Redesigning a nanobody against an acyl carrier protein

The target was an acyl carrier protein from Streptomyces.

Target sequence: MYEKVKSLLTDVFKVPEDQITPESTLEMLGLDSLAAVEFALALEKDFGVEVSDDEVVELERLDKIVDLVESRVRAA

Starting nanobody, numbered sequentially along the chain: QVQLQESGGGLVQAGGSLRLSCVASGRISDDDLTVWFRQAPGKERKFVAAIRGGETKYAESVKGRFTISRDNAKNTVHLQMNSLKPEDTAVYYCHSGPYGGGLSYWGKGTQVTVSS

Structure prediction before any mutation:
Amino acid sequence: MYEKVKSLLTDVFKVPEDQITPESTLEMLGLDSLAAVEFALALEKDFGVEVSDDEVVELERLDKIVDLVESRVRAA
Amino acid sequence: QVQLQESGGGLVQAGGSLRLSCVASGRISDDDLTVWFRQAPGKERKFVAAIRGGETKYAESVKGRFTISRDNAKNTVHLQMNSLKPEDTAVYYCHSGPYGGGLSYWGKGTQVTVSS
């Protein structure tokens, strides 16, 4: 899951791969509130789960966001 | 290139309705993401609703009251706002651009004021 989300950030959001770690926050990666909405929508589309921009912003860290997505994929 | 213009704001009593429009000066693709945000005085800009192709998404605070729609023939995205509350008072902005970044476009905003 993490590697797929990392690929989404590099390919779609053009985040440099070497800046992405599990501990990265969206702010540290240069993503603003619009990008957070786009990221949440991309996660929903790519993984078939509901994710809100509020949840993405609240979790902040990439590893926590990935954990949320994984848990919702398994619960589906 | 593409410019966006919001319209349809105004003063309305609580329980009333308004229909906002976001008109693009150029063609916007069915794959473009169009998002309505709102910003109340002294607060951060907050997500309201989004549309891309046939898919829509709403903030929890507006679900069941607001409807986003797209008129491709007129390059226009609408936000139908029903059952308005004083807490909906804000400047409403539309933003549109290719999914996943690239060039994106913001409007100037349109004021919505809901009186009790």
């Amino acid at each position: 899951m993490y590697e797929k989300v990392k690929s989404l950030l590099t390919d779609v959001f053009k985040v440099p791969e070497d800046q992405i770690t599990p501990e990265s926050t969206l702010e540290m990666l240069g993503l603003d509130s619009l990008a957070a909405v786009e990221f949440a929508l991309a996660l929903e589309k790519d993984f078939g789960v509901e994710v809100s921009d509020d949840e993405v912003v609240e979790l902040e860290r990439l590893d926590k966001i990935v954990d949320l997505v994984e848990s919702r994929v398994r619960a589906a | 290139q593409v410019q966006l213009q919001e319209s349809g704001g105004g003063l309305v009593q609580a329980g009333g309705s308004l229909r906002l429009s976001c008109v693009a000066s150029g063609r916007i693709s069915d794959d473009d993401l169009t998002v309505w945000f709102r910003q109340a005085p002294g607060k951060e800009r907050k997500f309201v609703a989004a549309i891309r192709g046939g898919e829509t998404k709403y903030a929890e605070s507006v679900k069941g009251r607001f409807t986003i729609s797209r008129d491709n023939a007129k390059n226009t995205v609408h936000l139908q706002m029903n059952s308005l509350k004083p807490e909906d008072t804000a400047v409403y902005y539309c933003h549109s651009g290719p999914y996943g970044g690239g060039l994106s476009y913001w409007g100037k905003g349109t004021q919505v004021t809901v009186s009790s």

All structures and binding effects here were computed, and none was tested experimentally.

Round 1 changed the binder's lysine 57 to phenylalanine, histidine 95 to threonine and glycine 100 to valine. Lys57, in CDR2, had touched target Leu41 and Ser52, formed a salt bridge with Glu44 and hydrogen-bonded to the Val51 backbone. In CDR3, His95 had rested on target Leu34, while Gly100 had grazed target Val12, Phe13 and Glu38. The combination impaired predicted binding and was dropped. It gave no reliable pose, and no single substitution could be blamed.

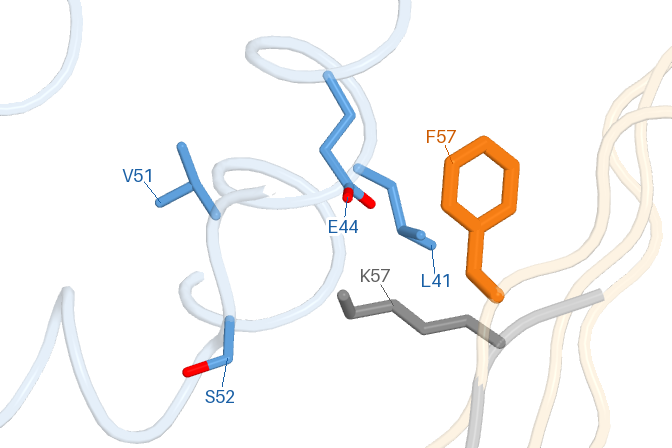
Lysine 57 (gray) to phenylalanine (orange), with target Leu41, Glu44, Val51 and Ser52 in blue. Throughout, dashed lines are the polar contacts of just the one model drawn; the text goes by what most predictions agree on, which may be fewer bonds.

Round 2 changed alanine 50 to tryptophan, arginine 52 to leucine and glycine 101 to lysine. Ala50 and Gly101 had brushed target Leu41 and Glu38, respectively, and Arg52 had lain against the similarly charged target Lys45. Introduced into the starting design, these produced no net change in predicted binding. Trp50 and binder Tyr99 now met target Leu41, but Lys57 left it, so gains and losses may have canceled.

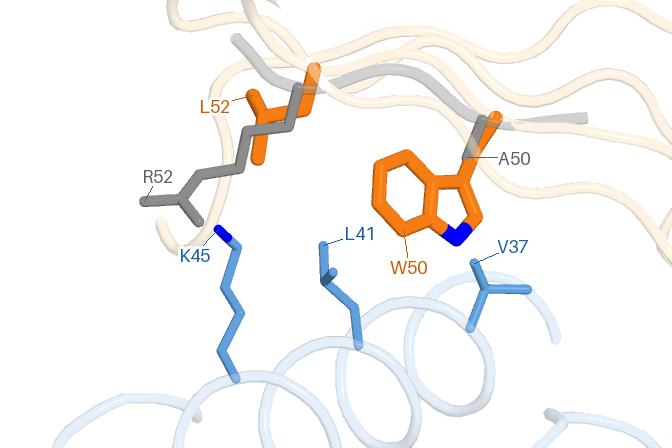
Alanine 50 to tryptophan and arginine 52 to leucine, near target Val37, Leu41 and Lys45.

Round 3 changed alanine 50 to glycine, glutamate 55 to lysine and glycine 100 to serine. All three had made only glancing contacts, Glu55 with target Lys45. Scoring suggested poorer binding. There was no dependable pose to inspect, though a new positive charge near target Lys45 could have been unfavorable.

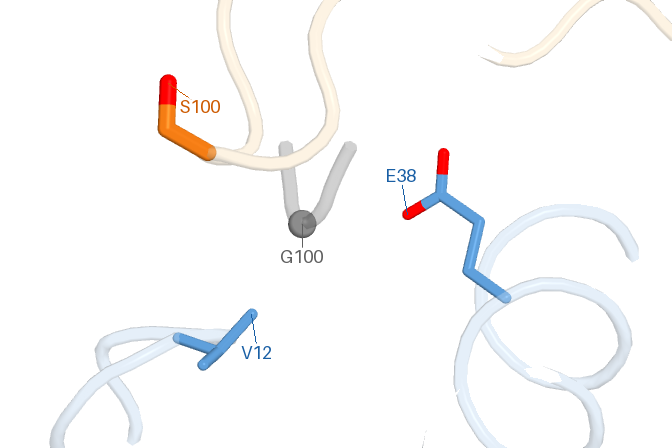
Glycine 100 to serine, laid onto the earlier pose near target Val12 and Glu38.

Round 4 changed only glycine 101 to leucine, at a CDR3 position that had skimmed target Glu38. The substitution did not move predicted binding. Leucine hardly reached Glu38 either, so its hydrophobic bulk probably found nothing to cover.

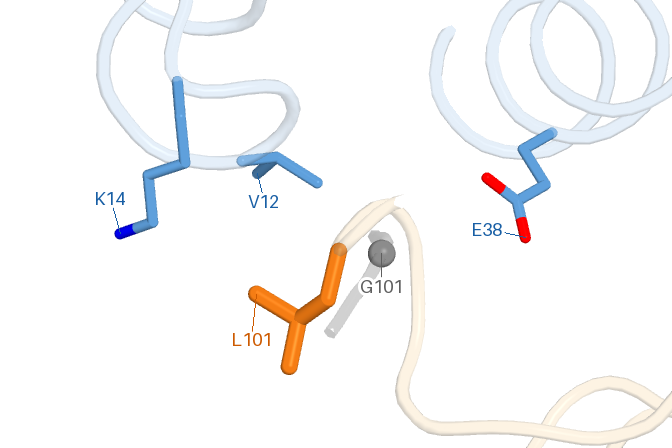
Glycine 101 to leucine, near target Val12, Lys14 and Glu38.

Round 5 changed tyrosine 99 to arginine, glycine 100 to alanine and glycine 101 to leucine. Tyr99 had leaned on target Ala42 and hydrogen-bonded to its backbone, while the glycines had made little contact. Together, the substitutions produced no net change in predicted binding. The pose was uncertain, but the result hinted that Tyr99 was dispensable.

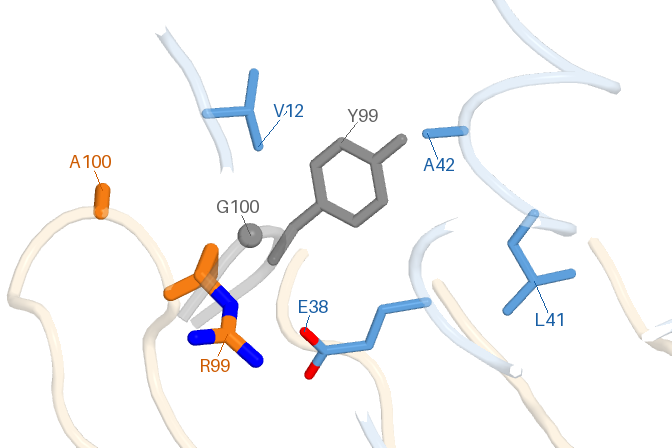
Tyrosine 99 to arginine and glycine 100 to alanine, laid onto the earlier pose near target Val12, Glu38, Leu41 and Ala42.

Round 6 changed valine 35 to methionine, arginine 52 to methionine and alanine 59 to asparagine. Val35, in CDR1, had touched target Leu34, Arg52 had sat against target Lys45, and Ala59 had lacked a steady partner. Scoring suggested better binding, and this became the best design so far.

Met35 kept the Leu34 contact, Met52 made no consistent contact, and Asn59 hydrogen-bonded to target Asp54. Binder Tyr99 also reached target Lys45. Removing a repulsion between positive charges and adding a hydrogen bond could both have helped, although neither was tried alone.

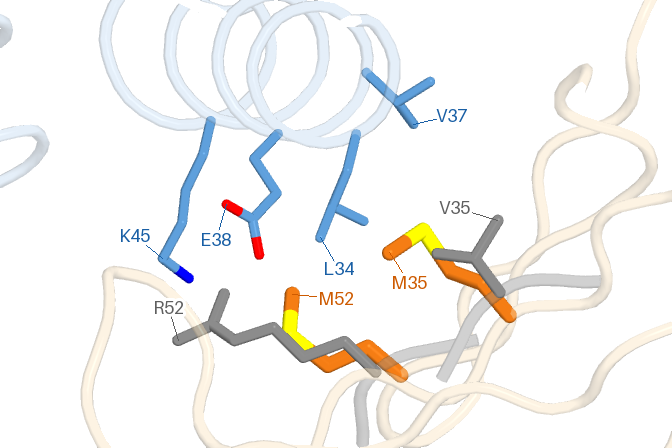
Valine 35 and arginine 52 to methionine, near target Leu34, Val37, Glu38 and Lys45.

Round 7 changed glycine 100 to tyrosine, where the binder had only brushed target Val12. This left predicted binding about the same. The new ring did settle against Val12, so an added contact was evidently not enough on its own.

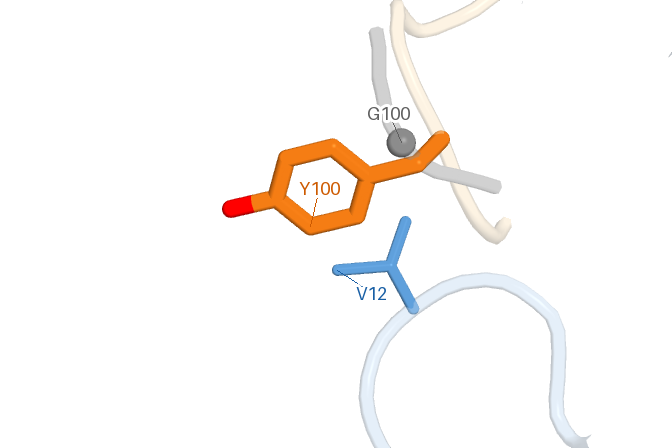
Glycine 100 to tyrosine, beside target Val12.

Round 8 changed lysine 57 to arginine, histidine 95 to proline and tyrosine 99 to asparagine. On the target, Lys57 had engaged Leu41, Glu44 and Val51, His95 had touched Leu34, and Tyr99 had met Ala42 and Lys45. Introduced into the best design so far, the trio produced a large loss in predicted binding. No reliable pose emerged. Proline, which restricts the backbone and cannot donate a hydrogen bond, may have distorted the base of CDR3.

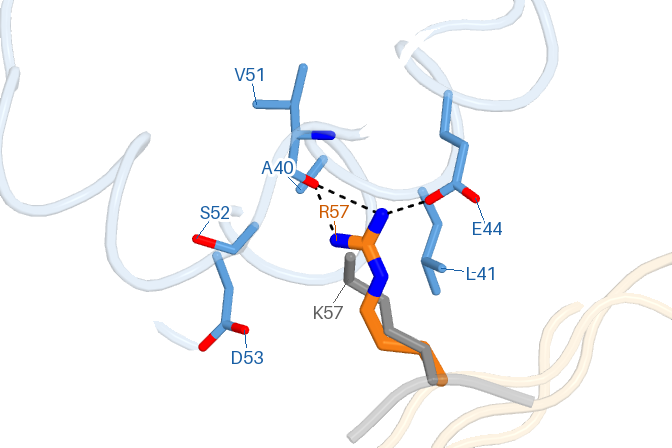
Lysine 57 to arginine, near target Leu41, Glu44 and Val51.

Round 9 changed lysine 57 to tyrosine, again at the position facing target Leu41, Glu44 and Val51. Scoring suggested unchanged binding. Tyr57 lay against Leu41 and Glu44 without the salt bridge or backbone hydrogen bond, so ring packing apparently compensated for those polar links.

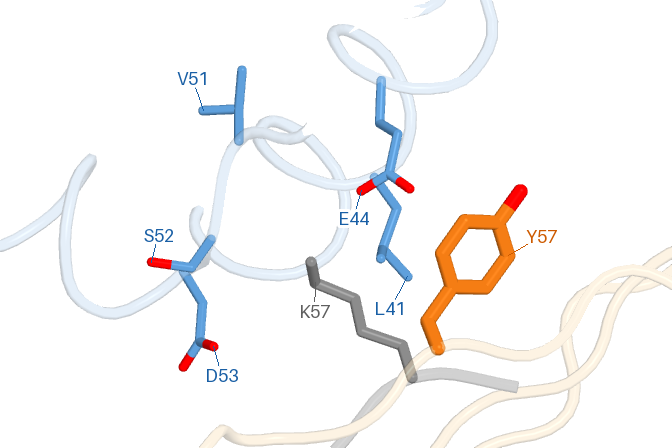
Lysine 57 to tyrosine, near target Leu41, Glu44 and Val51.

Round 10 changed leucine 33 to phenylalanine, at a CDR1 position that had rested on target Leu41. The substitution impaired predicted binding. The larger, stiffer side chain may have fitted poorly, but the pose was too uncertain to tell.

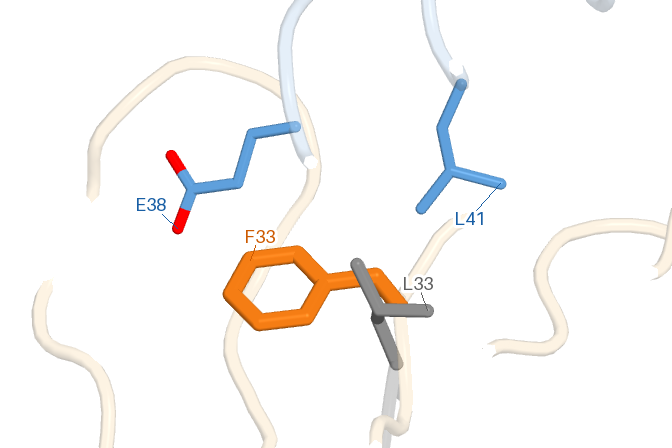
Leucine 33 to phenylalanine, near target Glu38 and Leu41.

Round 11 changed leucine 33 to valine, lysine 57 to arginine and asparagine 59 to aspartate. Leu33 and Lys57 had shared target Leu41, Lys57 had also held target Glu44 and Val51, and Asn59 had bonded to target Asp54. These substitutions produced a loss in predicted binding. No trustworthy pose resulted, though Asp59 might have been repelled by target Asp53 and Asp54.

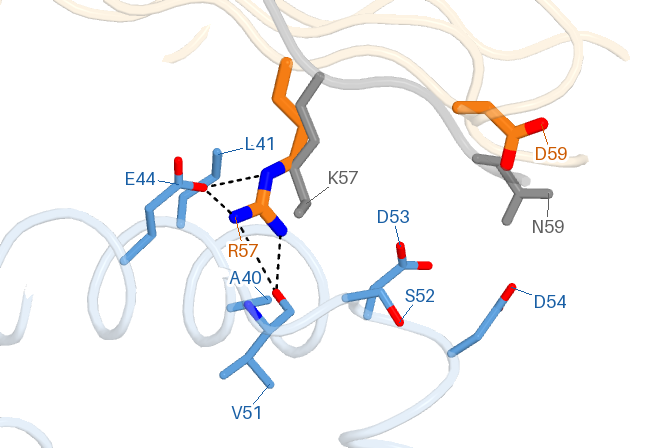
Lysine 57 to arginine and asparagine 59 to aspartate, near target Leu41, Glu44, Asp53 and Asp54.

Round 12 changed glutamate 55 to phenylalanine, lysine 57 to phenylalanine and tyrosine 99 to glycine. Glu55 had lacked a steady partner, Lys57 had engaged target Leu41, Glu44 and Val51, and Tyr99 had touched target Ala42 and Lys45. Scoring suggested much better binding, and all three were carried forward.

Phe55 covered target Leu41, Glu44 and Lys45, while Phe57 spread across target Ala40, Leu41, Glu44, Val51 and Ser52. The rings probably buried a broad nonpolar surface, including the carbon stems of charged side chains. Gly99 made little contact, but the neighboring Gly100 backbone gained a hydrogen bond to target Glu38. Binder Leu33 and Phe37 lost touch with target Leu41 and Val37, respectively. Since Phe57 had also appeared in round 1, its value likely depended on the residues accompanying it.

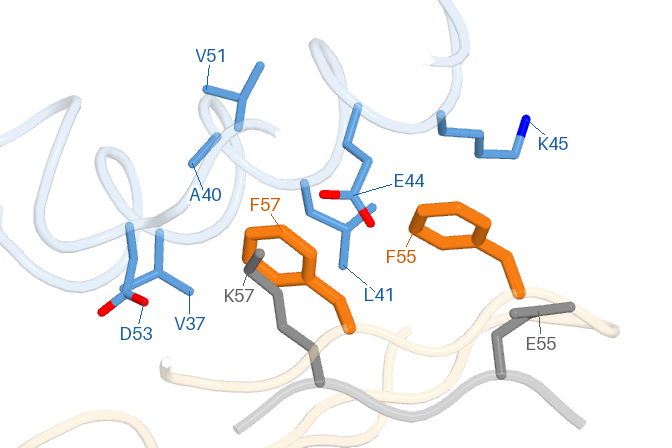
Lysine 57 and glutamate 55 to phenylalanine, near target Ala40, Leu41, Glu44, Lys45 and Val51.

Round 13 changed asparagine 59 to proline. By then, Asn59 had hydrogen bonds to both target Asp53 and Asp54. The substitution was worth a look, because it sharply impaired predicted binding. Pro59 held neither partner, and contacts shifted elsewhere: some formed, but binder Met35 left target Leu34 and binder Phe55 left target Leu41. The asparagine probably helped hold the whole interface in register.

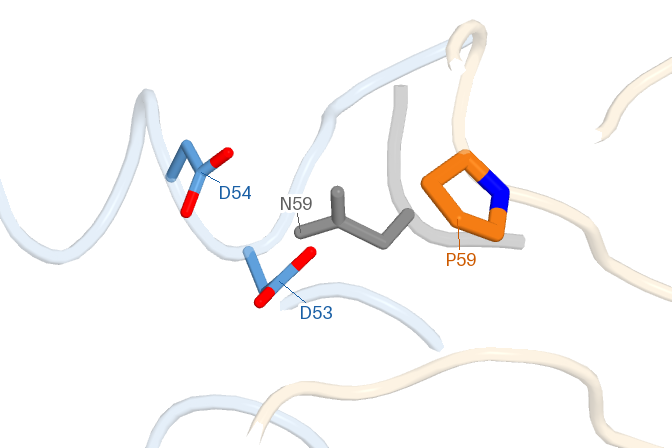
Asparagine 59 to proline, near target Asp53 and Asp54.

Round 14 changed tyrosine 58 to aspartate, asparagine 59 to proline and glycine 101 to leucine. Asn59 had held the two target aspartates, while Tyr58 and Gly101 had grazed target Asp53 and Glu38, respectively. Introduced into the best design so far, these produced a large loss in predicted binding. Leu101 reached target Lys14, but Asp58 and Pro59 had no steady partners. Given round 13, the proline alone could have explained the loss.

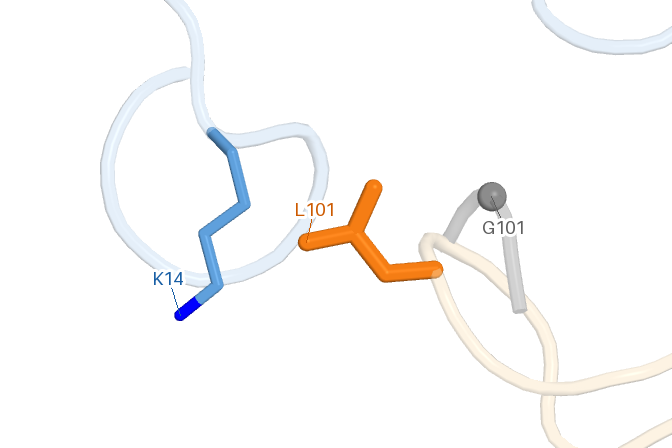
Glycine 101 to leucine, beside target Lys14.

Round 15 changed phenylalanine 57 to methionine, replacing the ring that had spanned target Ala40, Leu41, Glu44, Val51 and Ser52. Scoring suggested much poorer binding. Met57 retained only Ala40 and Leu41. Hydrophobicity alone seemed insufficient, as the slender chain did not bridge the target's helix and adjoining loop the way the ring had.

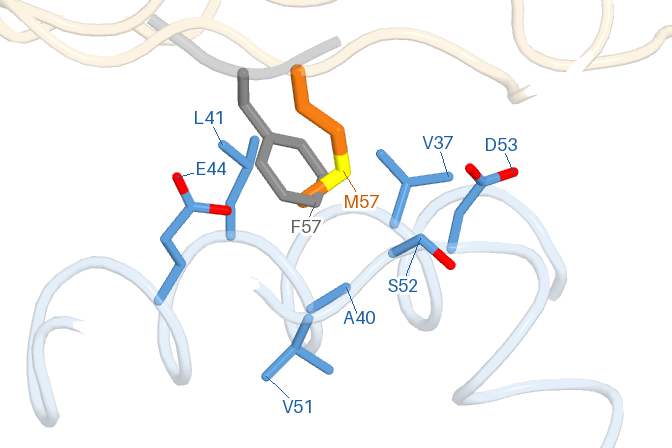
Phenylalanine 57 to methionine, near target Ala40, Leu41, Glu44, Val51 and Ser52.

Round 16 changed glycine 100 to phenylalanine, where the backbone had hydrogen-bonded to target Glu38. The substitution improved predicted binding and was kept. Phe100 preserved that bond and nestled against target Val12, Phe13 and Glu38, probably burying another hydrophobic patch. Tyrosine had made little difference here in round 7, perhaps because of its hydroxyl, or because the loop then still carried Tyr99.

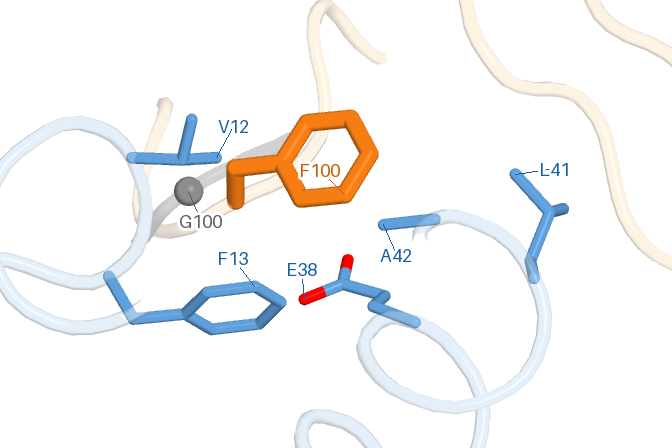
Glycine 100 to phenylalanine, near target Val12, Phe13 and Glu38.

Round 17 changed methionine 35 to tryptophan, tyrosine 58 to asparagine and phenylalanine 100 to asparagine. On the target, Met35 had touched Leu34, Tyr58 had skimmed Asp53, and Phe100 had covered Val12, Phe13 and Glu38. The set produced a large loss in predicted binding. With no dependable pose, the missing Phe100 ring and crowding by Trp35 were both plausible causes.

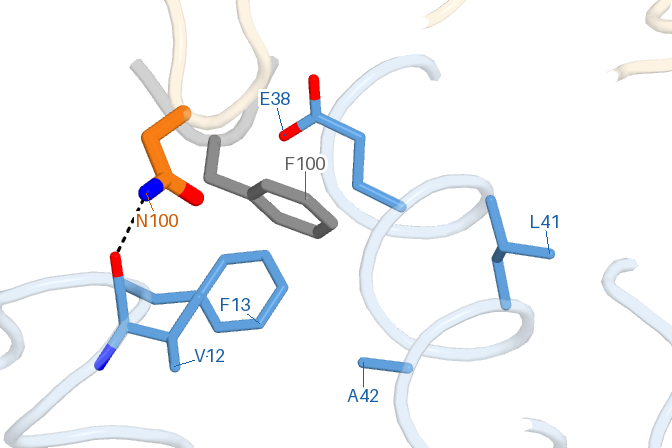
Phenylalanine 100 to asparagine, near target Val12, Phe13 and Glu38.

Round 18 changed leucine 33 to lysine, at a position then resting on target Glu38. Scoring suggested much poorer binding. Lys33 formed a salt bridge with Glu38, but binder Phe100 lost its backbone hydrogen bond to that residue, and binder Met52 lost a contact it had acquired with target Lys45. The lysine may have competed for Glu38 while paying a cost for shedding water.

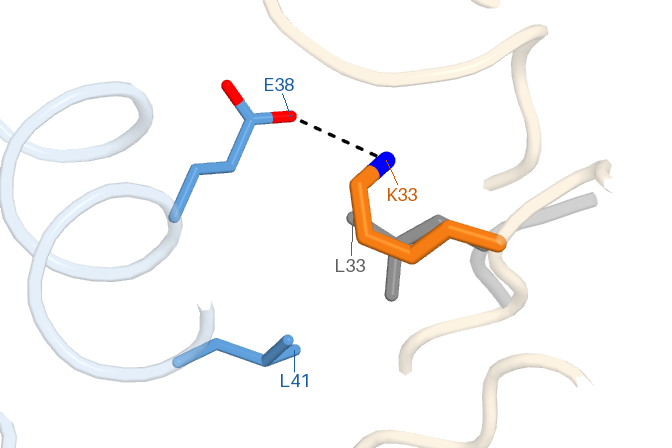
Leucine 33 to lysine, near target Glu38 and Leu41.

Round 19 changed leucine 33 to tyrosine, phenylalanine 55 to tyrosine and tyrosine 58 to valine. On the target, Leu33 had touched Glu38, Phe55 had covered Leu41, Glu44 and Lys45, and Tyr58 had grazed Asp53. The combination greatly impaired predicted binding. Tyr33 hydrogen-bonded to Glu38, but Tyr55 missed Leu41. Binder Phe57 lost target Ala40 and Val51, and binder Phe100 traded target Val12 for Leu41 and Ala42, suggesting that all three rings had been unseated.

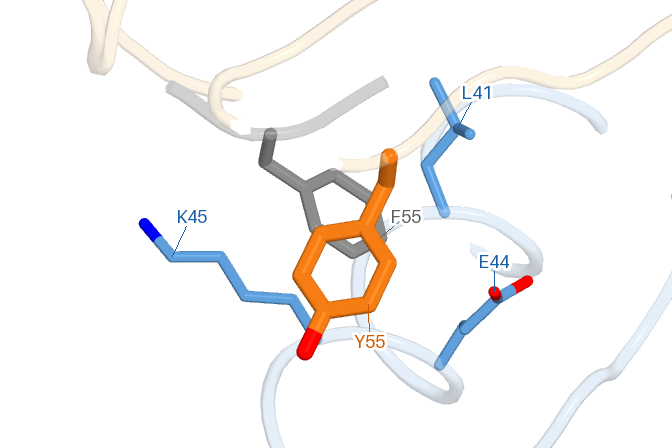
Phenylalanine 55 to tyrosine, near target Leu41, Glu44 and Lys45.

The best design overall came from round 16. It differed from the start by Met35, Met52, Phe55, Phe57, Asn59, Gly99 and Phe100, and was predicted to bind far better, with a confidently modeled interface.

Final sequence: QVQLQESGGGLVQAGGSLRLSCVASGRISDDDLTMWFRQAPGKERKFVAAIMGGFTFYNESVKGRFTISRDNAKNTVHLQMNSLKPEDTAVYYCHSGPGFGGLSYWGKGTQVTVSS

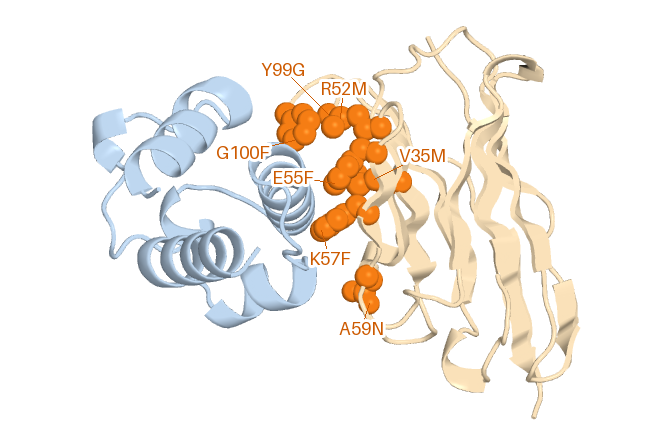
The final complex, with the target pale blue, the binder pale orange and the side chains that differ from the start as orange spheres.

Against this target, the predictions favored phenylalanines at binder positions 55 and 57, over the helix bearing target Leu41 and Glu44, and another at position 100, against target Val12 and Phe13 with its backbone bonded to Glu38. They also favored a neutral hydrogen-bond donor, Asn59, facing target Asp53 and Asp54. Single substitutions supported positions 57, 59 and 100, whereas Phe55, the small Gly99 and the uncharged Met52 were only assessed in groups. Around these, binder Met35, Phe37 and His95 enclosed target Leu34, binder Phe47 met target Val37 and Asp53, and framework Lys46 and Lys63 paired with target Asp54 and Glu50, respectively.

The predictions disfavored proline at position 59, methionine in place of Phe57, and phenylalanine or lysine in place of Leu33. Although the target surface was rich in acidic residues, adding a salt bridge did not ensure better predicted binding, which tended instead to reward well-fitted rings that left the hydrogen bonds to target Glu38, Asp53 and Asp54 intact.